Mutational series of a minibinder against a cupin domain-containing protein

The target was a cupin domain-containing protein from Bacillales.

Target sequence: MLEESHDGQGFLRKVRAYQSNDFSTNIDFIDYIEVPPGVTIGHHQHANNEEIYFIVEGTGQMGIEDRVLTVESGNVIVNPVYGSHSLINTSQAVMKVFIFQVSK

Starting binder sequence: NKALEELMKRRKEDPELQKLKKEIAKAMEEVKKLVKEGKSKEEIEKAIKNFLDKHTDVLYRSGFMTKEDFKDYKEELDFIAEFNVNWILSQ

Modelled complex:
């Protein structure tokens, strides 16, 4: 399903594969996301949760707090609680990502 | 967390950044409107290009994009806009 990126950062395709009702633990959701070239994902967190990004396919740049990291297929990135982060698809192909959010 | 707190403070206190963020929200709403109205590919692509151009300015000013990546993105903007409009319309 075509969806606007969180906070209006472009169009991406998102599939919520699982949500909190599917777990007996504190997993909030597992999303699969397709990010076209030049589109970003951002998340500003005020709660006690972490987000884990698994880059299935593609390359891009990820801002985590005060750092910018190059990311590629197979990378797993943990975004800490209360942190500011973003992901930019800097390539010329669709980036494929899983996002896991877990609450304390 | 001192470095993070200073970064967040500078971003919140940057009035030009806040102005740019409002401009990209308006540009995104225009894209949504044109897609919903079934406007031509050319019209939608132009709106997407305007949005991407402004959004890149925000990313660079916010520190989420290097100077080299900012330059490369601007040089590739026509390709990126065309890819995005074709991708959106194929969904």
């Amino acid at each position: 399903m075509l969806e606007e990126s969180h906070d209006g950062q472009g169009f991406l395709r998102k599939v919520r594969a699982y949500q909190s009702n599917d777990f007996s633990t504190n997993i909030d959701f597992i999303d699969y996301i397709e990010v076209p070239p030049g589109v970003t994902i951002g998340h500003h967190q005020h709660a006690n949760n972490e987000e884990i990004y698994f880059i299935v396919e593609g390359t891009g740049q990820m801002g985590i707090e005060d750092r910018v990291l190059t990311v590629e297929s197979g990378n797993v990135i943990v975004n800490p609680v209360y942190g500011s982060h973003s992901l930019i698809n800097t390539s010329q192909a669709v980036m494929k990502v899983f996002i896991f959010q877990v609450s304390k | 967390n001192k470095a993070l707190e200073e970064l967040m403070k500078r971003r919140k206190e940057d009035p030009e950044l806040q102005k740019l963020k409002k401009e990209i929200a308006k540009a995104m709403e225009e894209v949504k409107k044109l897609v919903k109205e079934g406007k031509s590919k050319e019209e939608i692509e132009k709106a997407i290009k305007n949005f991407l151009d402004k959004h890149t300015d925000v990313l660079y000013r916010s520190g989420f994009m290097t100077k080299e990546d900012f330059k490369d993105y601007k040089e590739e903007l026509d390709f990126i806009a065309e890819f995005n409009v074709n991708w959106i319309l194929s969904q």

All structures and binding changes described here were computed predictions, not laboratory measurements.

The first variant, M8R + D72K, was predicted to bind more tightly than the starting design. In binder helix 1, M8 had only grazed target H44 and S84, whereas R8 formed a salt bridge with target E65. Position 72, in helix 4, made no stable contact as either residue, and binder H55 and L59 lost contacts with target T40. The new charge pair was the likelier cause, although neither mutation was tested alone. This variant became the reference, the best design so far and the basis for the next comparison.

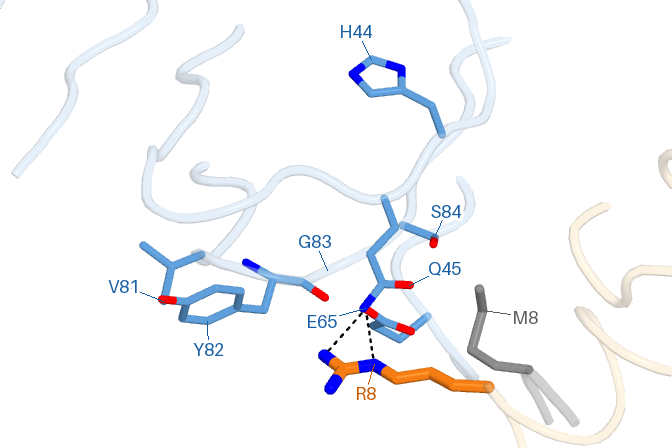
M8R near target H44, E65 and S84, with the old side chain in gray, the new one in orange and target residues in blue. Dashes in these pictures mark polar contacts in a single prediction; the text counts only contacts that most of the models share.

L52F, in helix 3, was predicted to leave binding about the same. L52 had lightly touched target G38, while the larger ring lay against F11, G38 and V39. Binder Y73, however, exchanged its hydrogen bond to the target G38 backbone for bonds to the N89 and T90 backbones, a rearrangement that may have offset the added packing. The mutation was not kept.

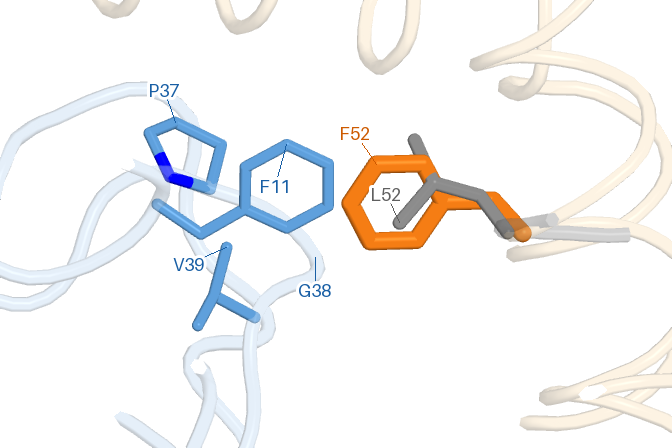
L52F beside target F11, G38 and V39.

M28W, in helix 2, was predicted to be harmful and was dropped. Methionine had rested on the target's Q9–F11 loop; tryptophan retained G10 and F11 but traded Q9 for E4. The rigid indole may have fitted this loop less well than a flexible chain.

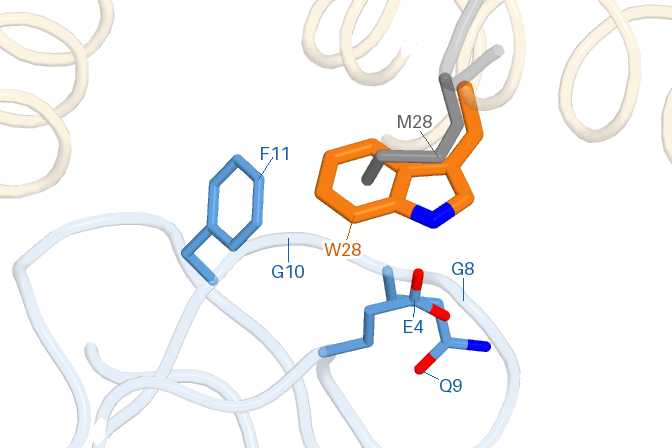
M28W with target E4, Q9, G10 and F11.

The helix 4 variant F79Q was predicted to bind more weakly. F79 had packed against target Q92, whereas glutamine found no lasting partner, and binder F83 also lost contact with target P36. A new hydrogen bond from binder E76 to target Q92 apparently did not make up for the aromatic surface, and F79 was retained.

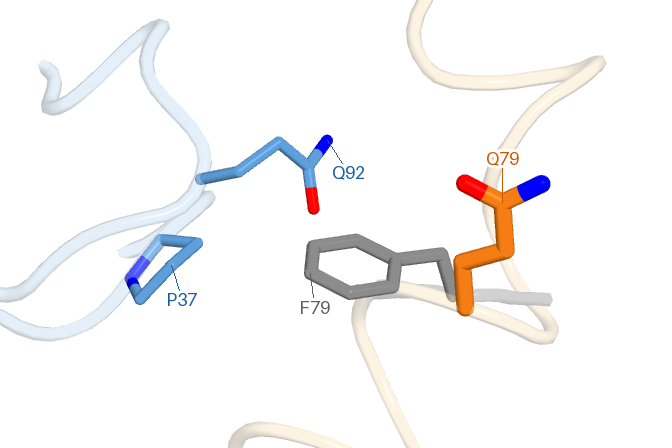
F79Q near target P37 and Q92.

Y73L, also in helix 4, was predicted to be helpful and entered the reference. Tyrosine had lain against target G38 and hydrogen-bonded to its backbone; leucine instead contacted target I88 and T90. Binder H55 and L59 regained their contacts with target T40, and binder D69 reached T90. The smaller nonpolar residue may have let the helices settle more closely, outweighing the lost bond.

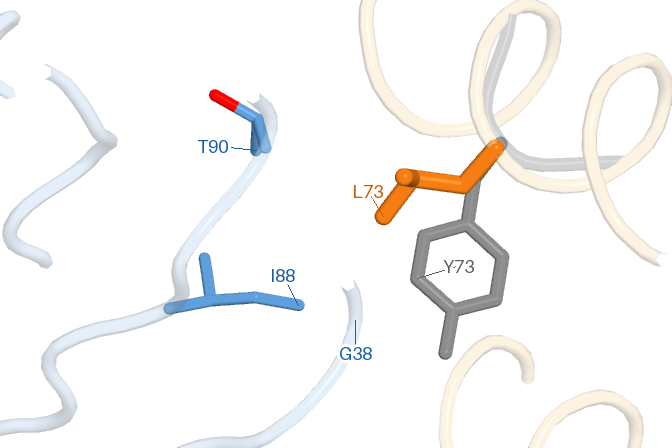
Y73L among target G38, I88 and T90.

With M28L + E76L, in helices 2 and 4, the binder was predicted to bind far more weakly, and the pair was discarded. M28 had contacted target G10 and F11, while E76 had just brushed target Q92. The variant could not be placed reliably on the target, so its contacts could not be interpreted, nor the loss assigned to either mutation.

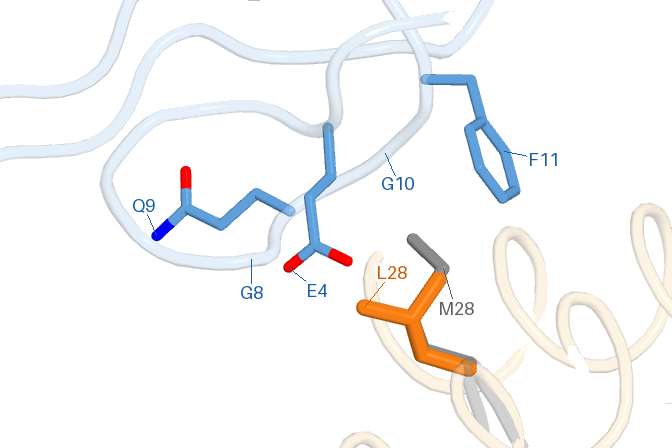
M28L near target G10 and F11, with the variant superimposed on the reference pose.

M28W, now tested with L73 present, was again predicted to weaken binding. Both side chains contacted target G10 and F11, but F11 lost its contact with binder K32 and gained one with binder W87. These small shifts did not clearly explain the result, though the same outcome in two backgrounds suggested that tryptophan fitted poorly here. M28 stayed.

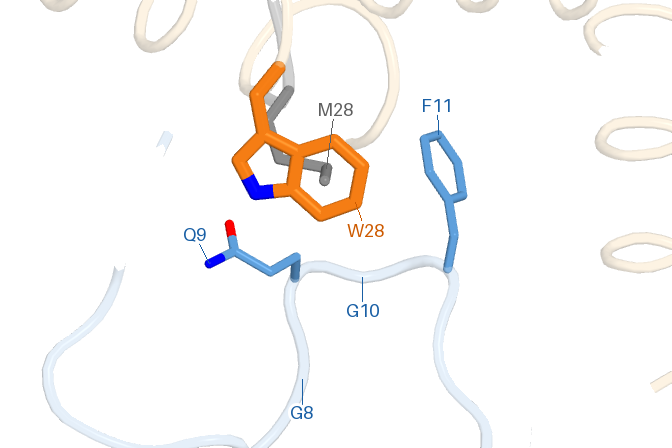
M28W alongside target Q9, G10 and F11.

I24E, in helix 2, was predicted to tighten binding and was carried forward. Neither residue made steady contact with the target, so the effect was presumably indirect. Binder I48 and F51 gained packing against target F11, and binder W87 formed a hydrogen bond to its backbone. Meanwhile, binder L4, M28 and K32 lost contacts with target D66, G10 and E4, respectively. Closer enclosure of F11 may have accounted for the gain, but the contacts did not show how glutamate brought it about.

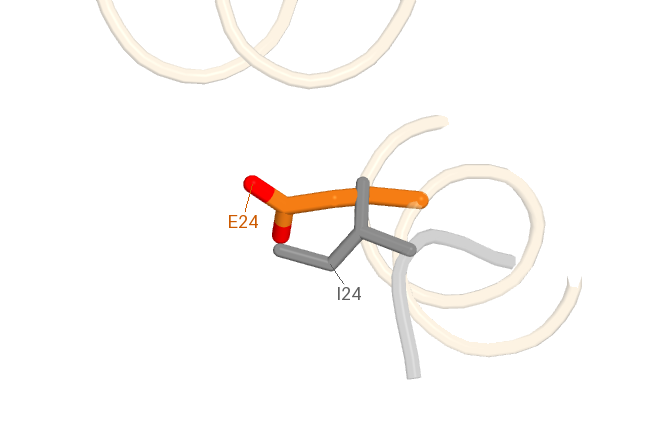
I24E, with no target residue near enough to be drawn.

L52F, repeated on this reference, was predicted to bind more tightly and was adopted. Leucine had only skimmed target G38 and V39, whereas phenylalanine packed against both and against F11. Binder H55, F79 and I80 added packing with target T40, P37 and G38, respectively, although binder E76 lost a hydrogen bond to target Q92. The ring had the same partners as in its earlier, neutral test, so its value appeared to depend on Y73L, I24E or both. Possibly it no longer competed with Y73 for space over G38.

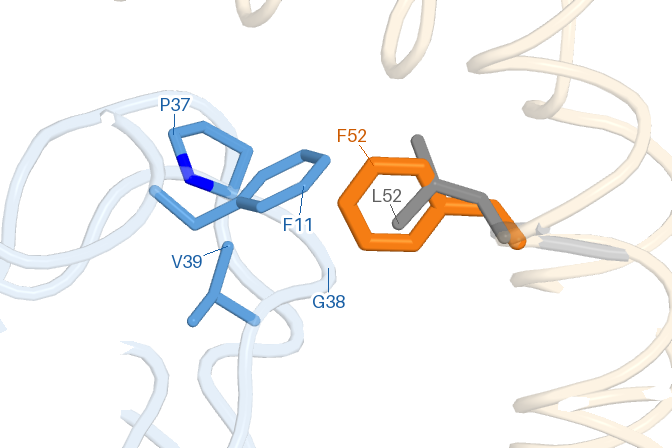
L52F with target F11, P37, G38 and V39.

D69N, in helix 4, was predicted to be harmless but brought no gain and was not kept. Both residues lay against target Q61 and T90, and asparagine added a hydrogen bond to Q61. The negative charge therefore seemed dispensable beside these uncharged polar residues.

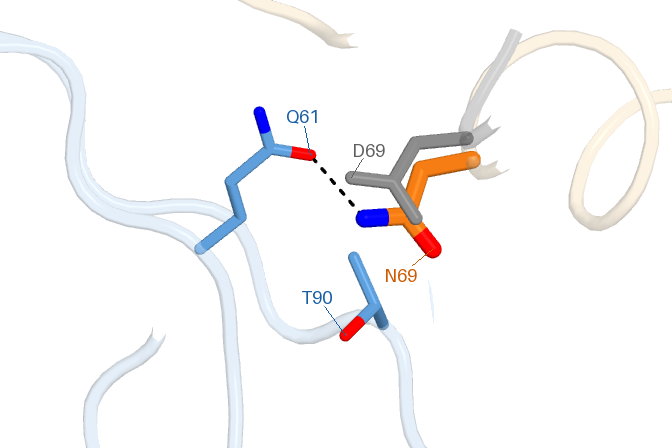
D69N next to target Q61 and T90.

F52D was predicted to be severely harmful, leaving the reference unchanged. Aspartate held none of the ring's contacts with target F11, G38 and V39, and binder I48 and N84 also came away from F11. Since leucine had been tolerated here with little contact, the cost probably included placing a charge in a nonpolar site as well as losing packing.

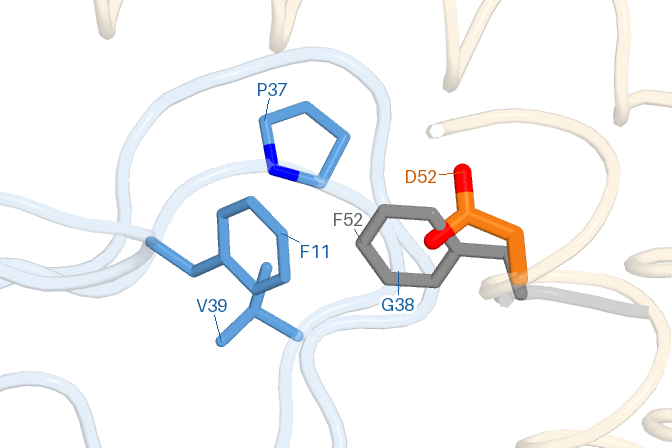
F52D near target F11, G38 and V39.

M65I + D69E was predicted to bind about as tightly as the reference and was set aside. In the loop before helix 4, M65 had packed against target I88, whereas isoleucine only grazed I88 and V68. E69 preserved the contacts with target Q61 and T90. Some change in side-chain shape thus appeared acceptable when the chemistry was conserved.

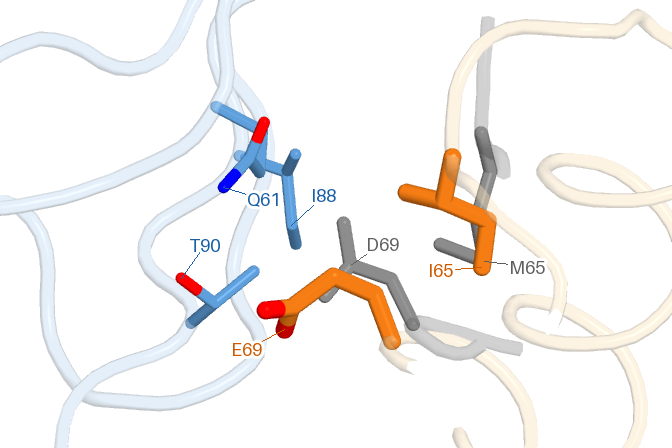
M65I + D69E with target Q61, I88 and T90.

For R8H, in helix 1, predicted binding was essentially unchanged. Arginine's salt bridge to target E65 and hydrogen bond to the Y82 backbone gave way to hydrogen bonds with target H44 and S84, plus packing against H44. One set of polar contacts seemed to substitute for the other, and R8 remained in the reference.

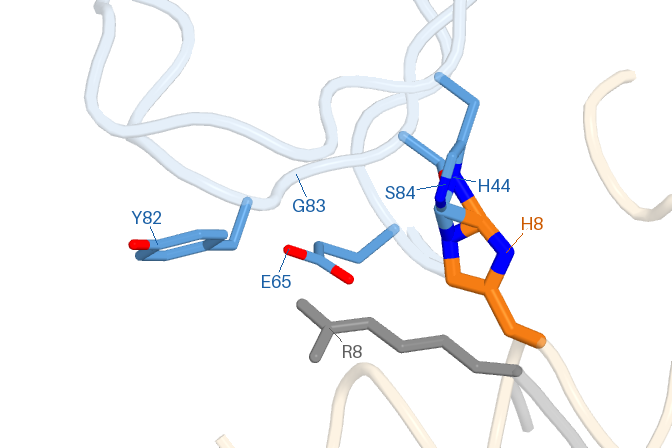
R8H among target H44, E65, Y82 and S84.

I88L, near the end of helix 4, was predicted to be neutral and was not adopted. Leucine kept the contact with target F11 and also reached L2, while binder W87 and S90 formed hydrogen bonds with target R13. These extra contacts near the binder's terminus apparently added little.

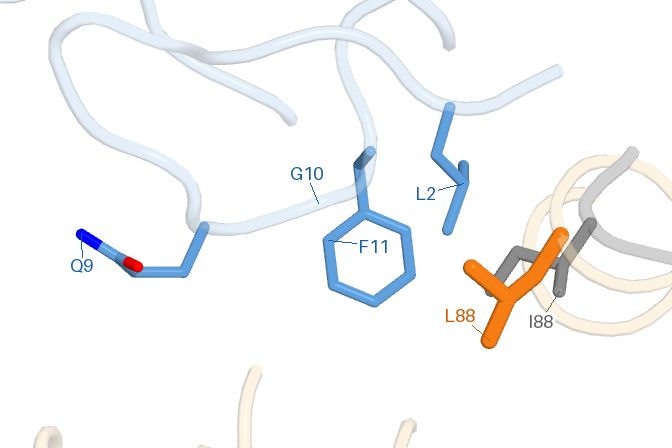
Binder I88L beside target L2 and F11.

The loop mutation F64M was predicted to make little difference, and F64 was kept. The ring had covered target G63 and the S84–S86 strand segment, while methionine reached only G63 and S84. A large nonpolar side chain may have been sufficient, aromatic or not.

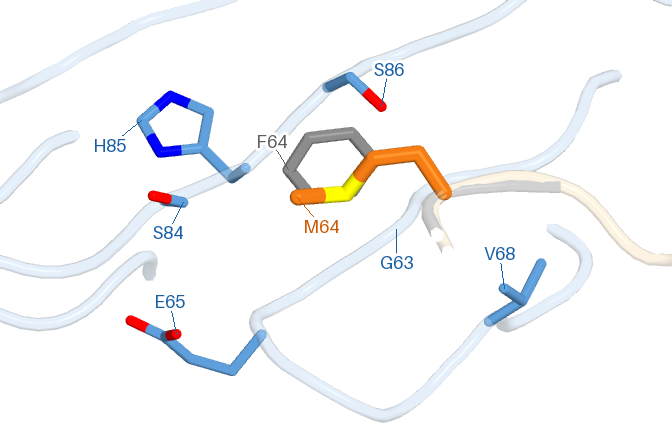
F64M with target G63, S84, H85 and S86.

K32Q + M65S was predicted to bind much more weakly and was rejected. Position 32, in helix 2, had no stable target contact before or after. Serine lost the packing of M65 against target I88, binder F64 separated from target G63, S84 and H85, and the binder shifted on the target. Loss of a hydrophobic anchor in the loop was the more plausible explanation, but a contribution from K32Q could not be excluded.

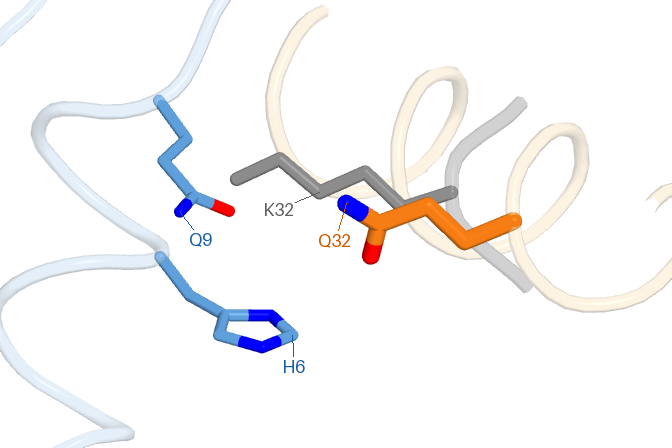
K32Q near target H6 and Q9, with the reference binder superimposed on the variant's pose.

The best design overall was M8R + I24E + L52F + D72K + Y73L. It was predicted to bind far more tightly than the starting design, with a confidently modelled interface.

Final binder sequence: NKALEELRKRRKEDPELQKLKKEEAKAMEEVKKLVKEGKSKEEIEKAIKNFFDKHTDVLYRSGFMTKEDFKKLKEELDFIAEFNVNWILSQ

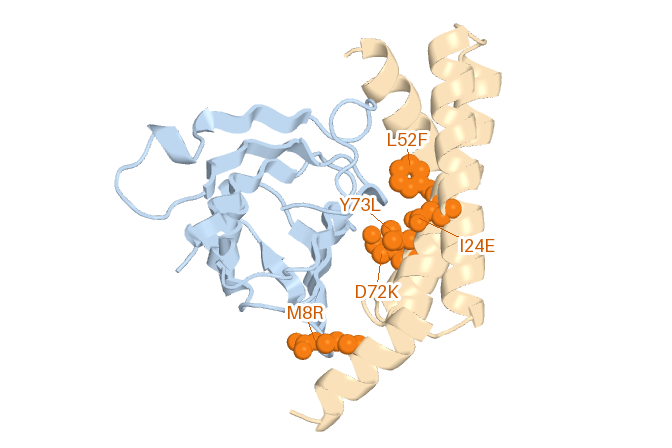
The final complex, with the target in pale blue, the binder in pale orange and side chains that differ from the start as orange spheres.

Taken together, the predictions favored a binder that surrounded target F11 with nonpolar side chains, here M28, V31, I48, F51, F52 and I88. They also favored aromatic cover over target P36–V39, supplied by binder F52, F79, F83 and W87. Leucine was preferred to tyrosine at binder position 73, near target T90, and F52 helped only once L73 and the noncontacting E24 were present. Hydrophobic residues at binder positions 64 and 65 appeared to suit the target's S84–I88 strand. At position 8, arginine paired with target E65 and histidine bonded to target H44 and S84 did about equally well, while position 69 tolerated similar polar residues. The changes to avoid, according to the predictions, were aspartate at 52, tryptophan at 28, glutamine at 79, and the combinations M28L + E76L and K32Q + M65S.